Researcher: The target is a Gp49 family protein from Pasteurella.

Target sequence: MKNYLTKEYLESLVVKTEYHRLTQSLTVCVLTLKNGFEVLGQSAVADPNNYNQEIGENIAYEDAFGKIWQLEGYFLKTKISKNQ

Starting minibinder sequence: MKSLEIILRILRKLRRQFRRQSDPPVRAWLKEQIREFIKFATRYVNGSKEAREIRRRVRRRIRELRELIAA

Predicted structure:
Amino acid sequence: MKNYLTKEYLESLVVKTEYHRLTQSLTVCVLTLKNGFEVLGQSAVADPNNYNQEIGENIAYEDAFGKIWQLEGYFLKTKISKNQ
Amino acid sequence: MKSLEIILRILRKLRRQFRRQSDPPVRAWLKEQIREFIKFATRYVNGSKEAREIRRRVRRRIRELRELIAA
């Protein structure tokens, strides 16, 4: 077992991805993980003229994915501390 | 589908997820996510032109969730 996280591993935890465009400048991403956790990401742009569906989805996804890194990092650190 | 209904569904998901967690660092992680979304949802509902009834339901759920994470 690895004592570090990879993007590929974290991507493997995601079983469902939802996008909701709530305004011209706001998209929410909901990532559902294998264990049932739901992680939210949001995008917002000051100027709606610089916003399209692809940009909003990418930003919201990356925001949500960053939260998965935080959570899984905590779990890994906890596991390592138990093995010491 | 109306944006407030989407927001209402997300608020329900966040509440359920928070209530199921007992590990303090995971609860803190969830509180941060909830605070961020509540801030957005409050601003959105206050500027929304959607029906008064769905706006009231959203405001009620925001209040309940804010109280839950403050405890």
């Amino acid at each position: 077992m690895k004592n570090y996280l990879t993007k590929e591993y974290l991507e493997s935890l995601v079983v469902k991805t939802e996008y909701h465009r709530l305004t011209q400048s706001l998209t929410v991403c909901v990532l559902t993980l294998k264990n049932g956790f739901e992680v939210l990401g949001q995008s917002a742009v000051a100027d709606p003229n610089n916003y399209n569906q692809e940009i909003g989805e990418n930003i919201a996804y990356e925001d949500a994915f960053g939260k998965i890194w935080q959570l899984e990092g905590y779990f890994l650190k906890t596991k390592i501390s138990k093995n010491q | 589908m109306k944006s407030l209904e989407i927001i209402l569904r997300i608020l329900r998901k966040l509440r359920r997820q928070f209530r199921r967690q007992s590990d303090p660092p995971v609860r803190a992680w969830l509180k941060e996510q909830i605070r961020e979304f509540i801030k957005f949802a409050t601003r959105y509902v206050n500027g929304s032109k959607e029906a008064r009834e769905i706006r009231r339901r959203v405001r009620r759920r925001i209040r309940e969730l804010r109280e839950l994470i403050a405890a």

Modeller: Every structure and every effect on binding here comes from computational prediction, not measurement.

Researcher: Is the binder edit D23->N bad news for binding?

Modeller: Yes, predicted binding suffers. In the binder's loop, both side chains touch and hydrogen-bond to target Y74, but nearby binder Q21 loses contact with target F37. That loss or the missing negative charge may be responsible.

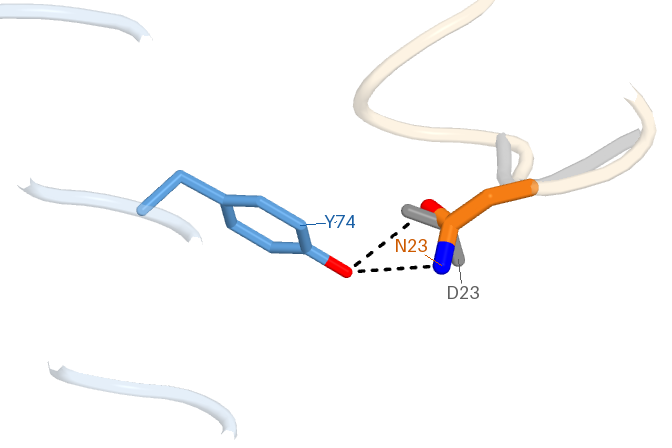
D23->N beside target Y74, with the old side chain gray, the new one orange and target residues blue. Throughout, dashed lines are the polar contacts of just the one model drawn; the text goes by what most predictions agree on, which may be fewer bonds.

Researcher: True or false: relative to the starting design, V26->M would favor binding.

Modeller: False; it is predicted to disfavor binding. On the binder's second helix, valine sits against target F37, Y74 and F75. Methionine adds target L71, and binder Q33 gains a hydrogen bond, but binder D23 loses its packing against Y74 and binder W29 its bond to the target K67 backbone. The longer chain may unsettle its neighbors.

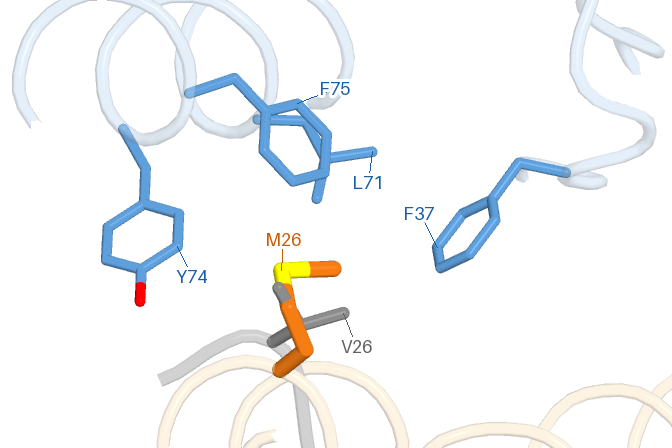
V26->M with target F37, L71, Y74 and F75.

Researcher: Is binding impaired by P25->W?

Modeller: Not at all; predicted binding is enhanced, and this variant becomes the incumbent. Proline, early in the second helix, meets only target Y74, whereas tryptophan spans Q70, L71 and Y74. Binder W29 also gains a hydrogen bond to target Q70, and binder F40 a contact with target T23. The broad ring probably helps by covering more of the target helix.

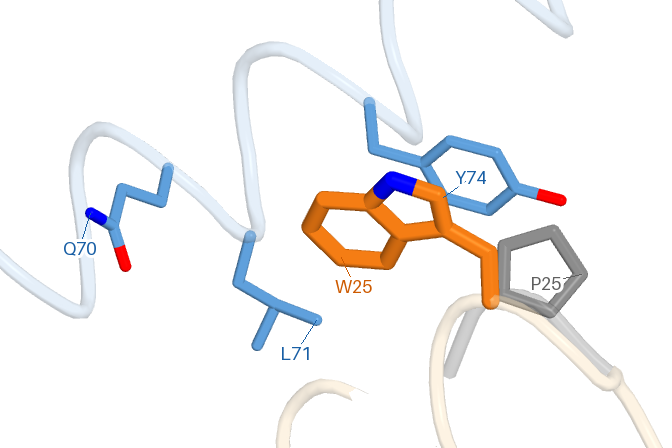
P25->W with target Q70, L71 and Y74.

Researcher: Does adding Q17->M make this a weaker binder?

Modeller: Not weaker, just about equivalent in the prediction, so glutamine stays. On the first helix, methionine still lies against target F37 and E38 but cannot keep the hydrogen bond to the E38 backbone. A new salt bridge from binder K13 to target E18 may compensate.

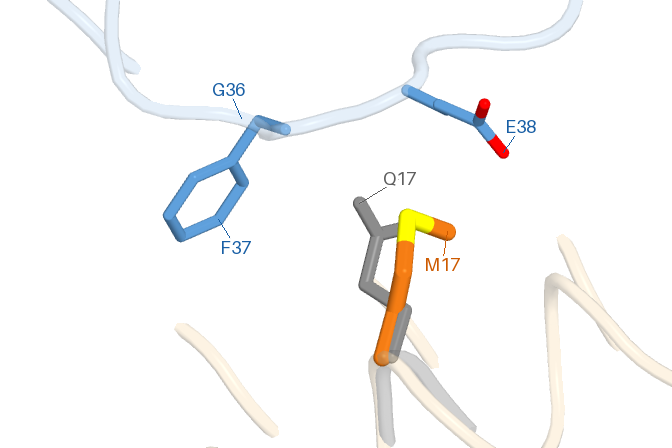
Q17->M with target G36, F37 and E38.

Researcher: Would W29->F strengthen the binder's grip?

Modeller: No, modelled binding stays roughly where it was, and tryptophan is retained. At this second-helix position, phenylalanine keeps target K67 and L71 but gives up target F37, V39 and the hydrogen bonds to Q70 and the K67 backbone. Other contacts loosen too, while binder Q33 settles against target V39 and L40, perhaps offsetting the losses.

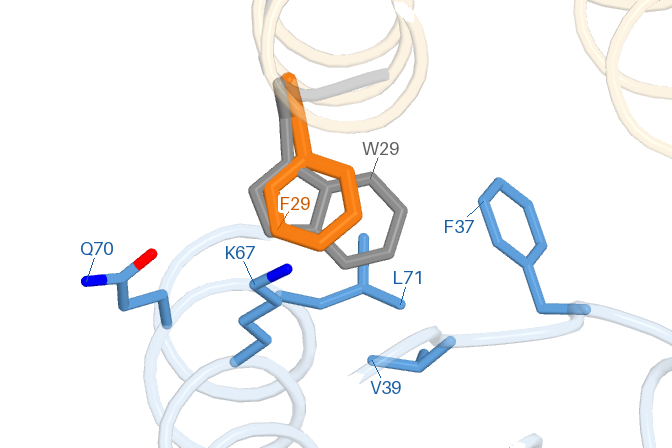
W29->F with target F37, V39, K67, Q70 and L71.

Researcher: Is the V26->W variant an upgrade or a downgrade?

Modeller: A large predicted downgrade. Valine fits against target F37, Y74 and F75, but tryptophan yields no reliable placement of the binder, so its contacts cannot be read. Together with the methionine result, this suggests little room for bulk.

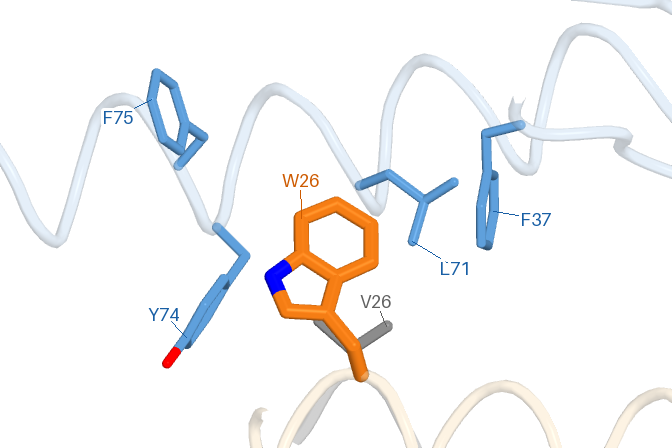
V26->W with target F37, L71, Y74 and F75.

Researcher: Is R9->A bad news for binding?

Modeller: No, the prediction is neutral, and the incumbent stands. This first-helix arginine only grazes target H20, and alanine makes no lasting contact, so the position seems peripheral. Binder W29 loses its hydrogen bond to target Q70 at no evident cost.

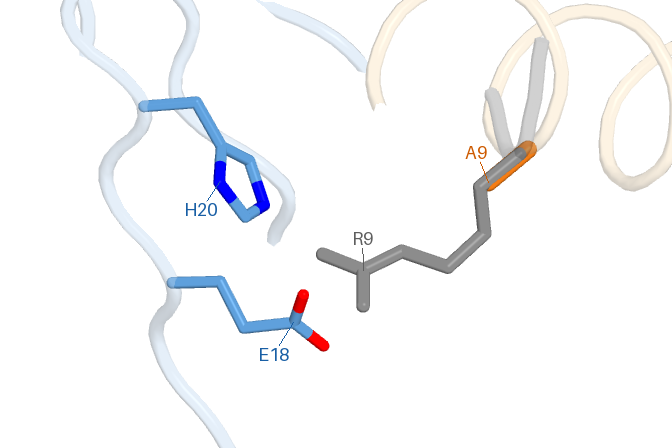
R9->A with target E18 and H20.

Researcher: True or false: relative to the incumbent, W25->I would favor binding.

Modeller: False; it is predicted to disfavor binding heavily. Isoleucine keeps target Y74 but loses Q70 and L71, and binder F40 leaves target T23. Being hydrophobic is apparently not enough without the ring's reach.

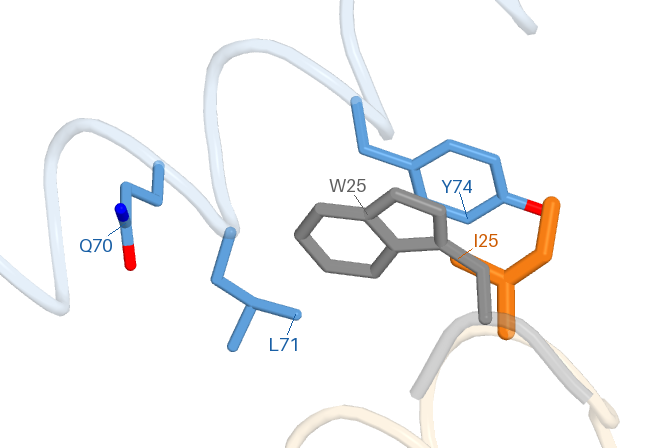
W25->I with target Q70, L71 and Y74.

Researcher: Is binding impaired by I6->L?

Modeller: Yes, computed binding is impaired. Both isomers rest against target H20 and L22 from the first helix, though binder F40 loses target T23. Branching may affect how the helices sit, but the local contacts don't explain the result.

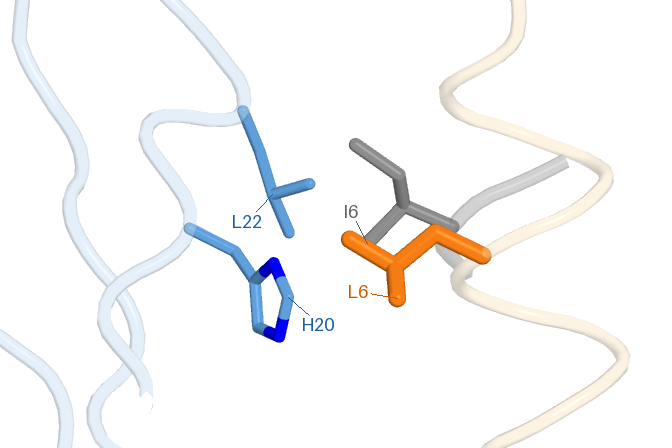
I6->L with target H20 and L22.

Researcher: Could you tell me whether K13->F makes this a weaker binder?

Modeller: Yes, a weaker binder is predicted. This first-helix lysine forms a salt bridge with target E38. Phenylalanine touches target V30 and E38 but cannot pair with the charge. Binder S3 and Q33 also lose their hydrogen bonds to the target backbone, and a new bridge from binder R9 to target E18 seems insufficient compensation.

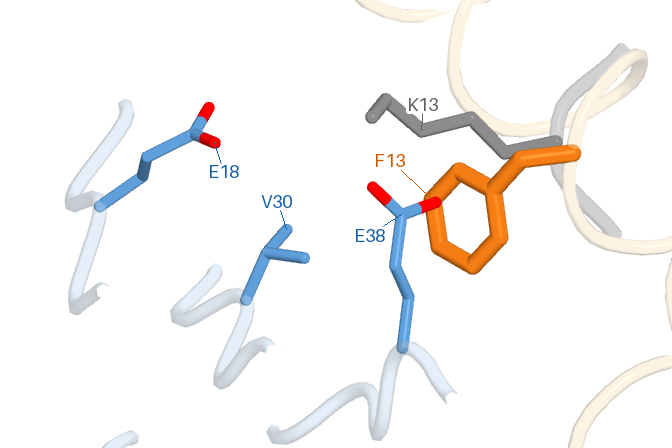
K13->F with target E18, V30 and E38.

Researcher: Would K13->R strengthen the grip?

Modeller: Yes, it strengthens predicted binding, and R13 joins W25 in the incumbent. Lysine bridges only to target E38, while arginine pairs with both E18 and E38. Its broad, positively charged tip probably suits the gap between these two acidic strand residues. The gain comes despite binder W29 losing its bond to target Q70.

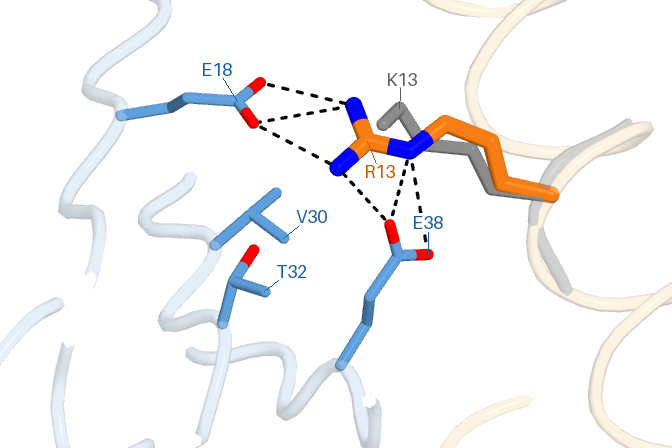
K13->R with target E18, V30, T32 and E38.

Researcher: With binder R13 in place, is Q17->M an upgrade or a downgrade?

Modeller: Neither; it is a predicted sideways move and is not kept. Glutamine touches target E38 and bonds to its backbone. Methionine keeps the contact, drops the bond and adds target F37, plausibly an even trade.

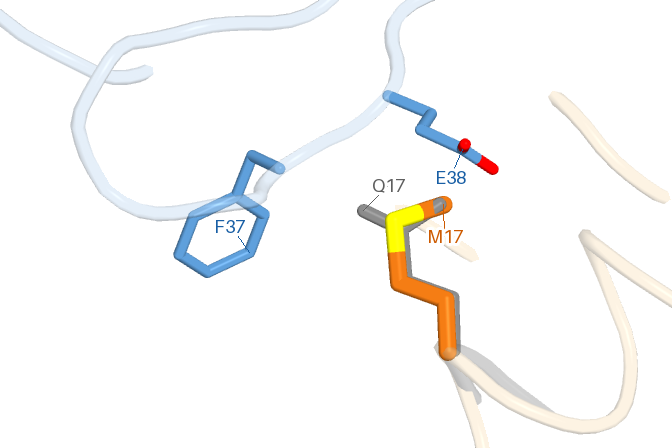
Q17->M with target F37 and E38.

Researcher: Is S3->P bad news for binding?

Modeller: No, it's neutral news in the model, so serine stays. Near the start of the first helix, serine hydrogen-bonds to the backbone of target L22, which proline merely brushes. That bond looks dispensable, and proline is often tolerated in a helix's first turn.

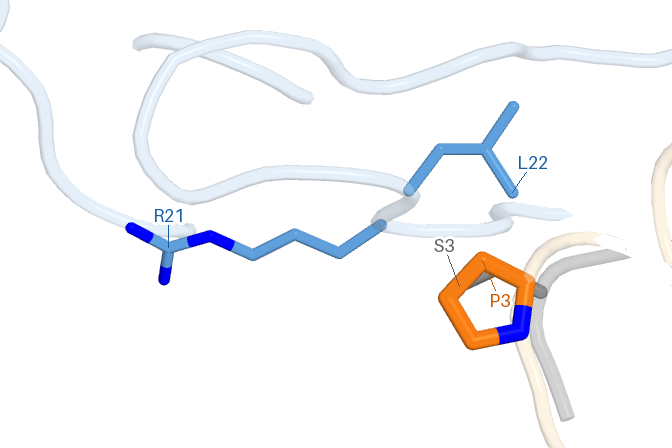
S3->P with target R21 and L22.

Researcher: True or false: Q17->R would favor binding over the incumbent.

Modeller: False; predicted binding falls sharply. Arginine leaves target E38, bonds to the backbone of target G36 and leans on target F37. Methionine loses the E38 bond harmlessly, so that alone is an unlikely cause. Leaving E38 altogether, or placing another positive charge near binder R13, may matter more.

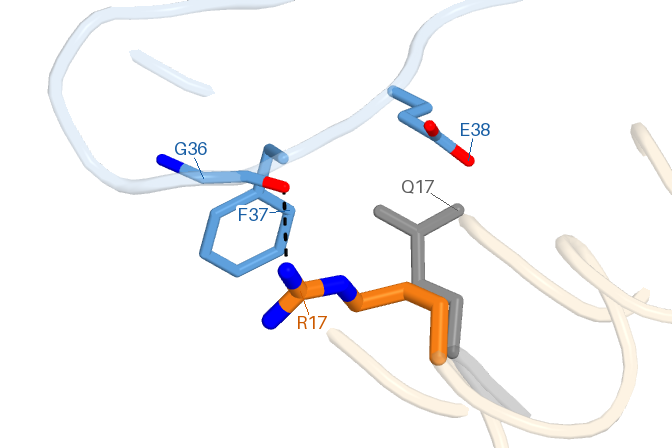
Q17->R with target G36, F37 and E38.

Researcher: Is binding impaired by W25->M?

Modeller: Yes, impaired in the prediction. Methionine holds only target Y74, losing Q70 and L71. Like proline and isoleucine, it seems unable to replace tryptophan's wide, flat surface.

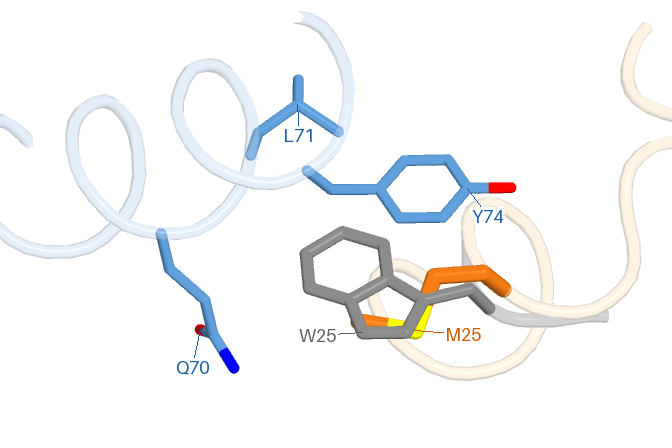
W25->M with target Q70, L71 and Y74.

Researcher: I wonder whether L14->M makes this a weaker binder.

Modeller: Not weaker; computed binding is about equivalent, and leucine remains. Both side chains meet target L40 from the first helix, which suggests that either hydrophobic shape serves.

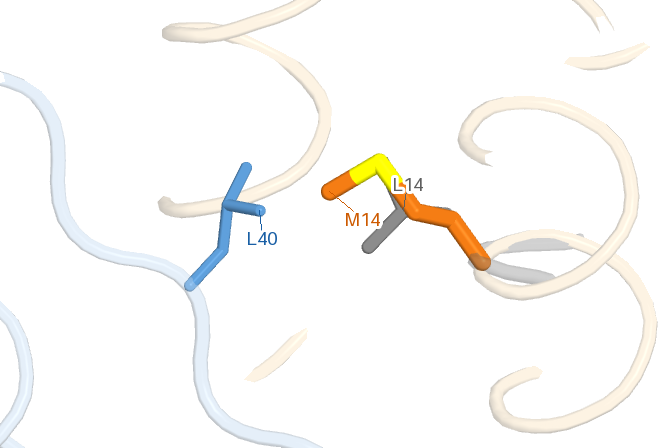
L14->M with target L40.

Researcher: Would I7->L strengthen the hold on the target?

Modeller: No, it weakens the modelled grip. Either residue only skims target L22 from the first helix. Farther away, binder E36 loses its salt bridge to target K67, while binder W29 regains its bond to target Q70. The effect may be indirect, through packing between the binder's helices.

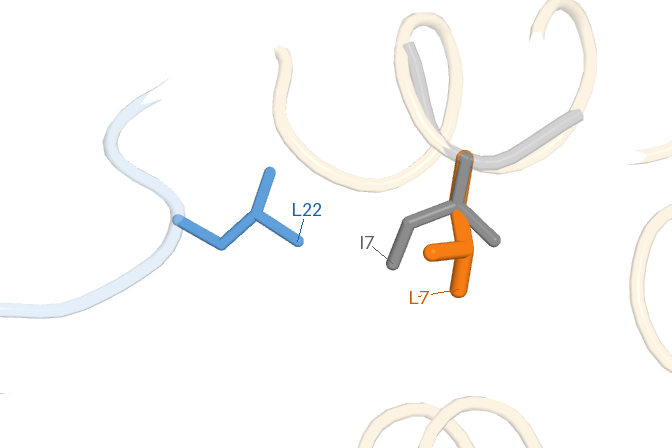
I7->L with target L22.

Researcher: Is the Q33->D variant an upgrade or a downgrade?

Modeller: A predicted downgrade. On the second helix, both residues bond to the backbone of target L40 and touch target K67, and aspartate adds a salt bridge to K67. However, binder W25 loses target Q70, and binder W29 swaps its bond to the K67 backbone for one to Q70. Those shifts, or aspartate's poor fit in helices, may outweigh the charge pair.

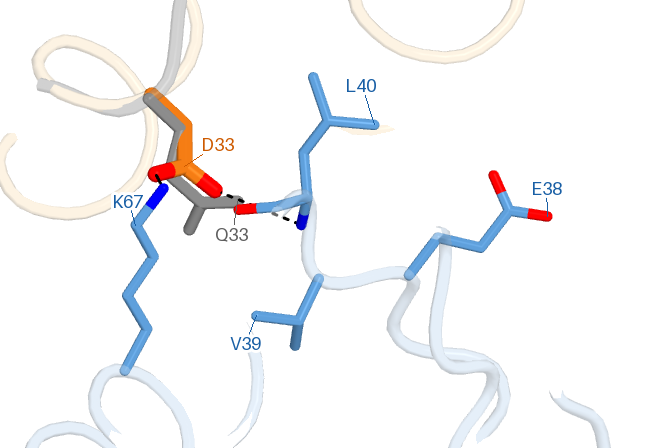
Q33->D with target E38, V39, L40 and K67.

Researcher: Which design comes out best overall?

Modeller: The incumbent carrying P25->W and K13->R. It is predicted to bind far better than the start, and its interface is modelled with confidence.

Final sequence: MKSLEIILRILRRLRRQFRRQSDPWVRAWLKEQIREFIKFATRYVNGSKEAREIRRRVRRRIRELRELIAA

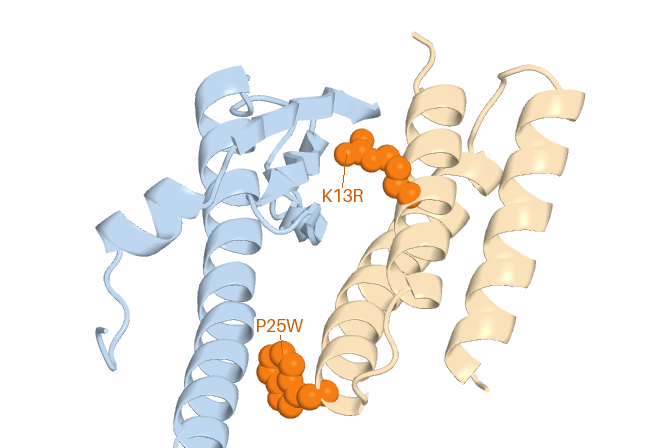
The final complex, with the target pale blue, the binder pale orange and the changed binder side chains, R13 and W25, as orange spheres.

Researcher: What does this target want from a binder?

Modeller: The predictions favor a broad aromatic at binder position 25, with tryptophan covering target Q70, L71 and Y74, and arginine at binder position 13, pairing with target E18 and E38. They also favor compact valine at 26 against target F37 and Y74, aspartate at 23, glutamine over aspartate at 33, and isoleucine over leucine at 6 and 7.

Along the target's strands, binder I10, L14 and F37 cover target L40, binder F40 meets target L22 and L26, and binder Y44 meets target T23, though of these binder positions only 14 is varied. The binder tolerates methionine at 14 or 17, phenylalanine at 29, alanine at 9 and proline at 3, each singly and without predicted gain.

The predictions argue against bulk at binder position 26, smaller side chains at 25, phenylalanine in place of the charge at 13, and arginine at 17. An added contact is best judged alongside what its neighbors lose.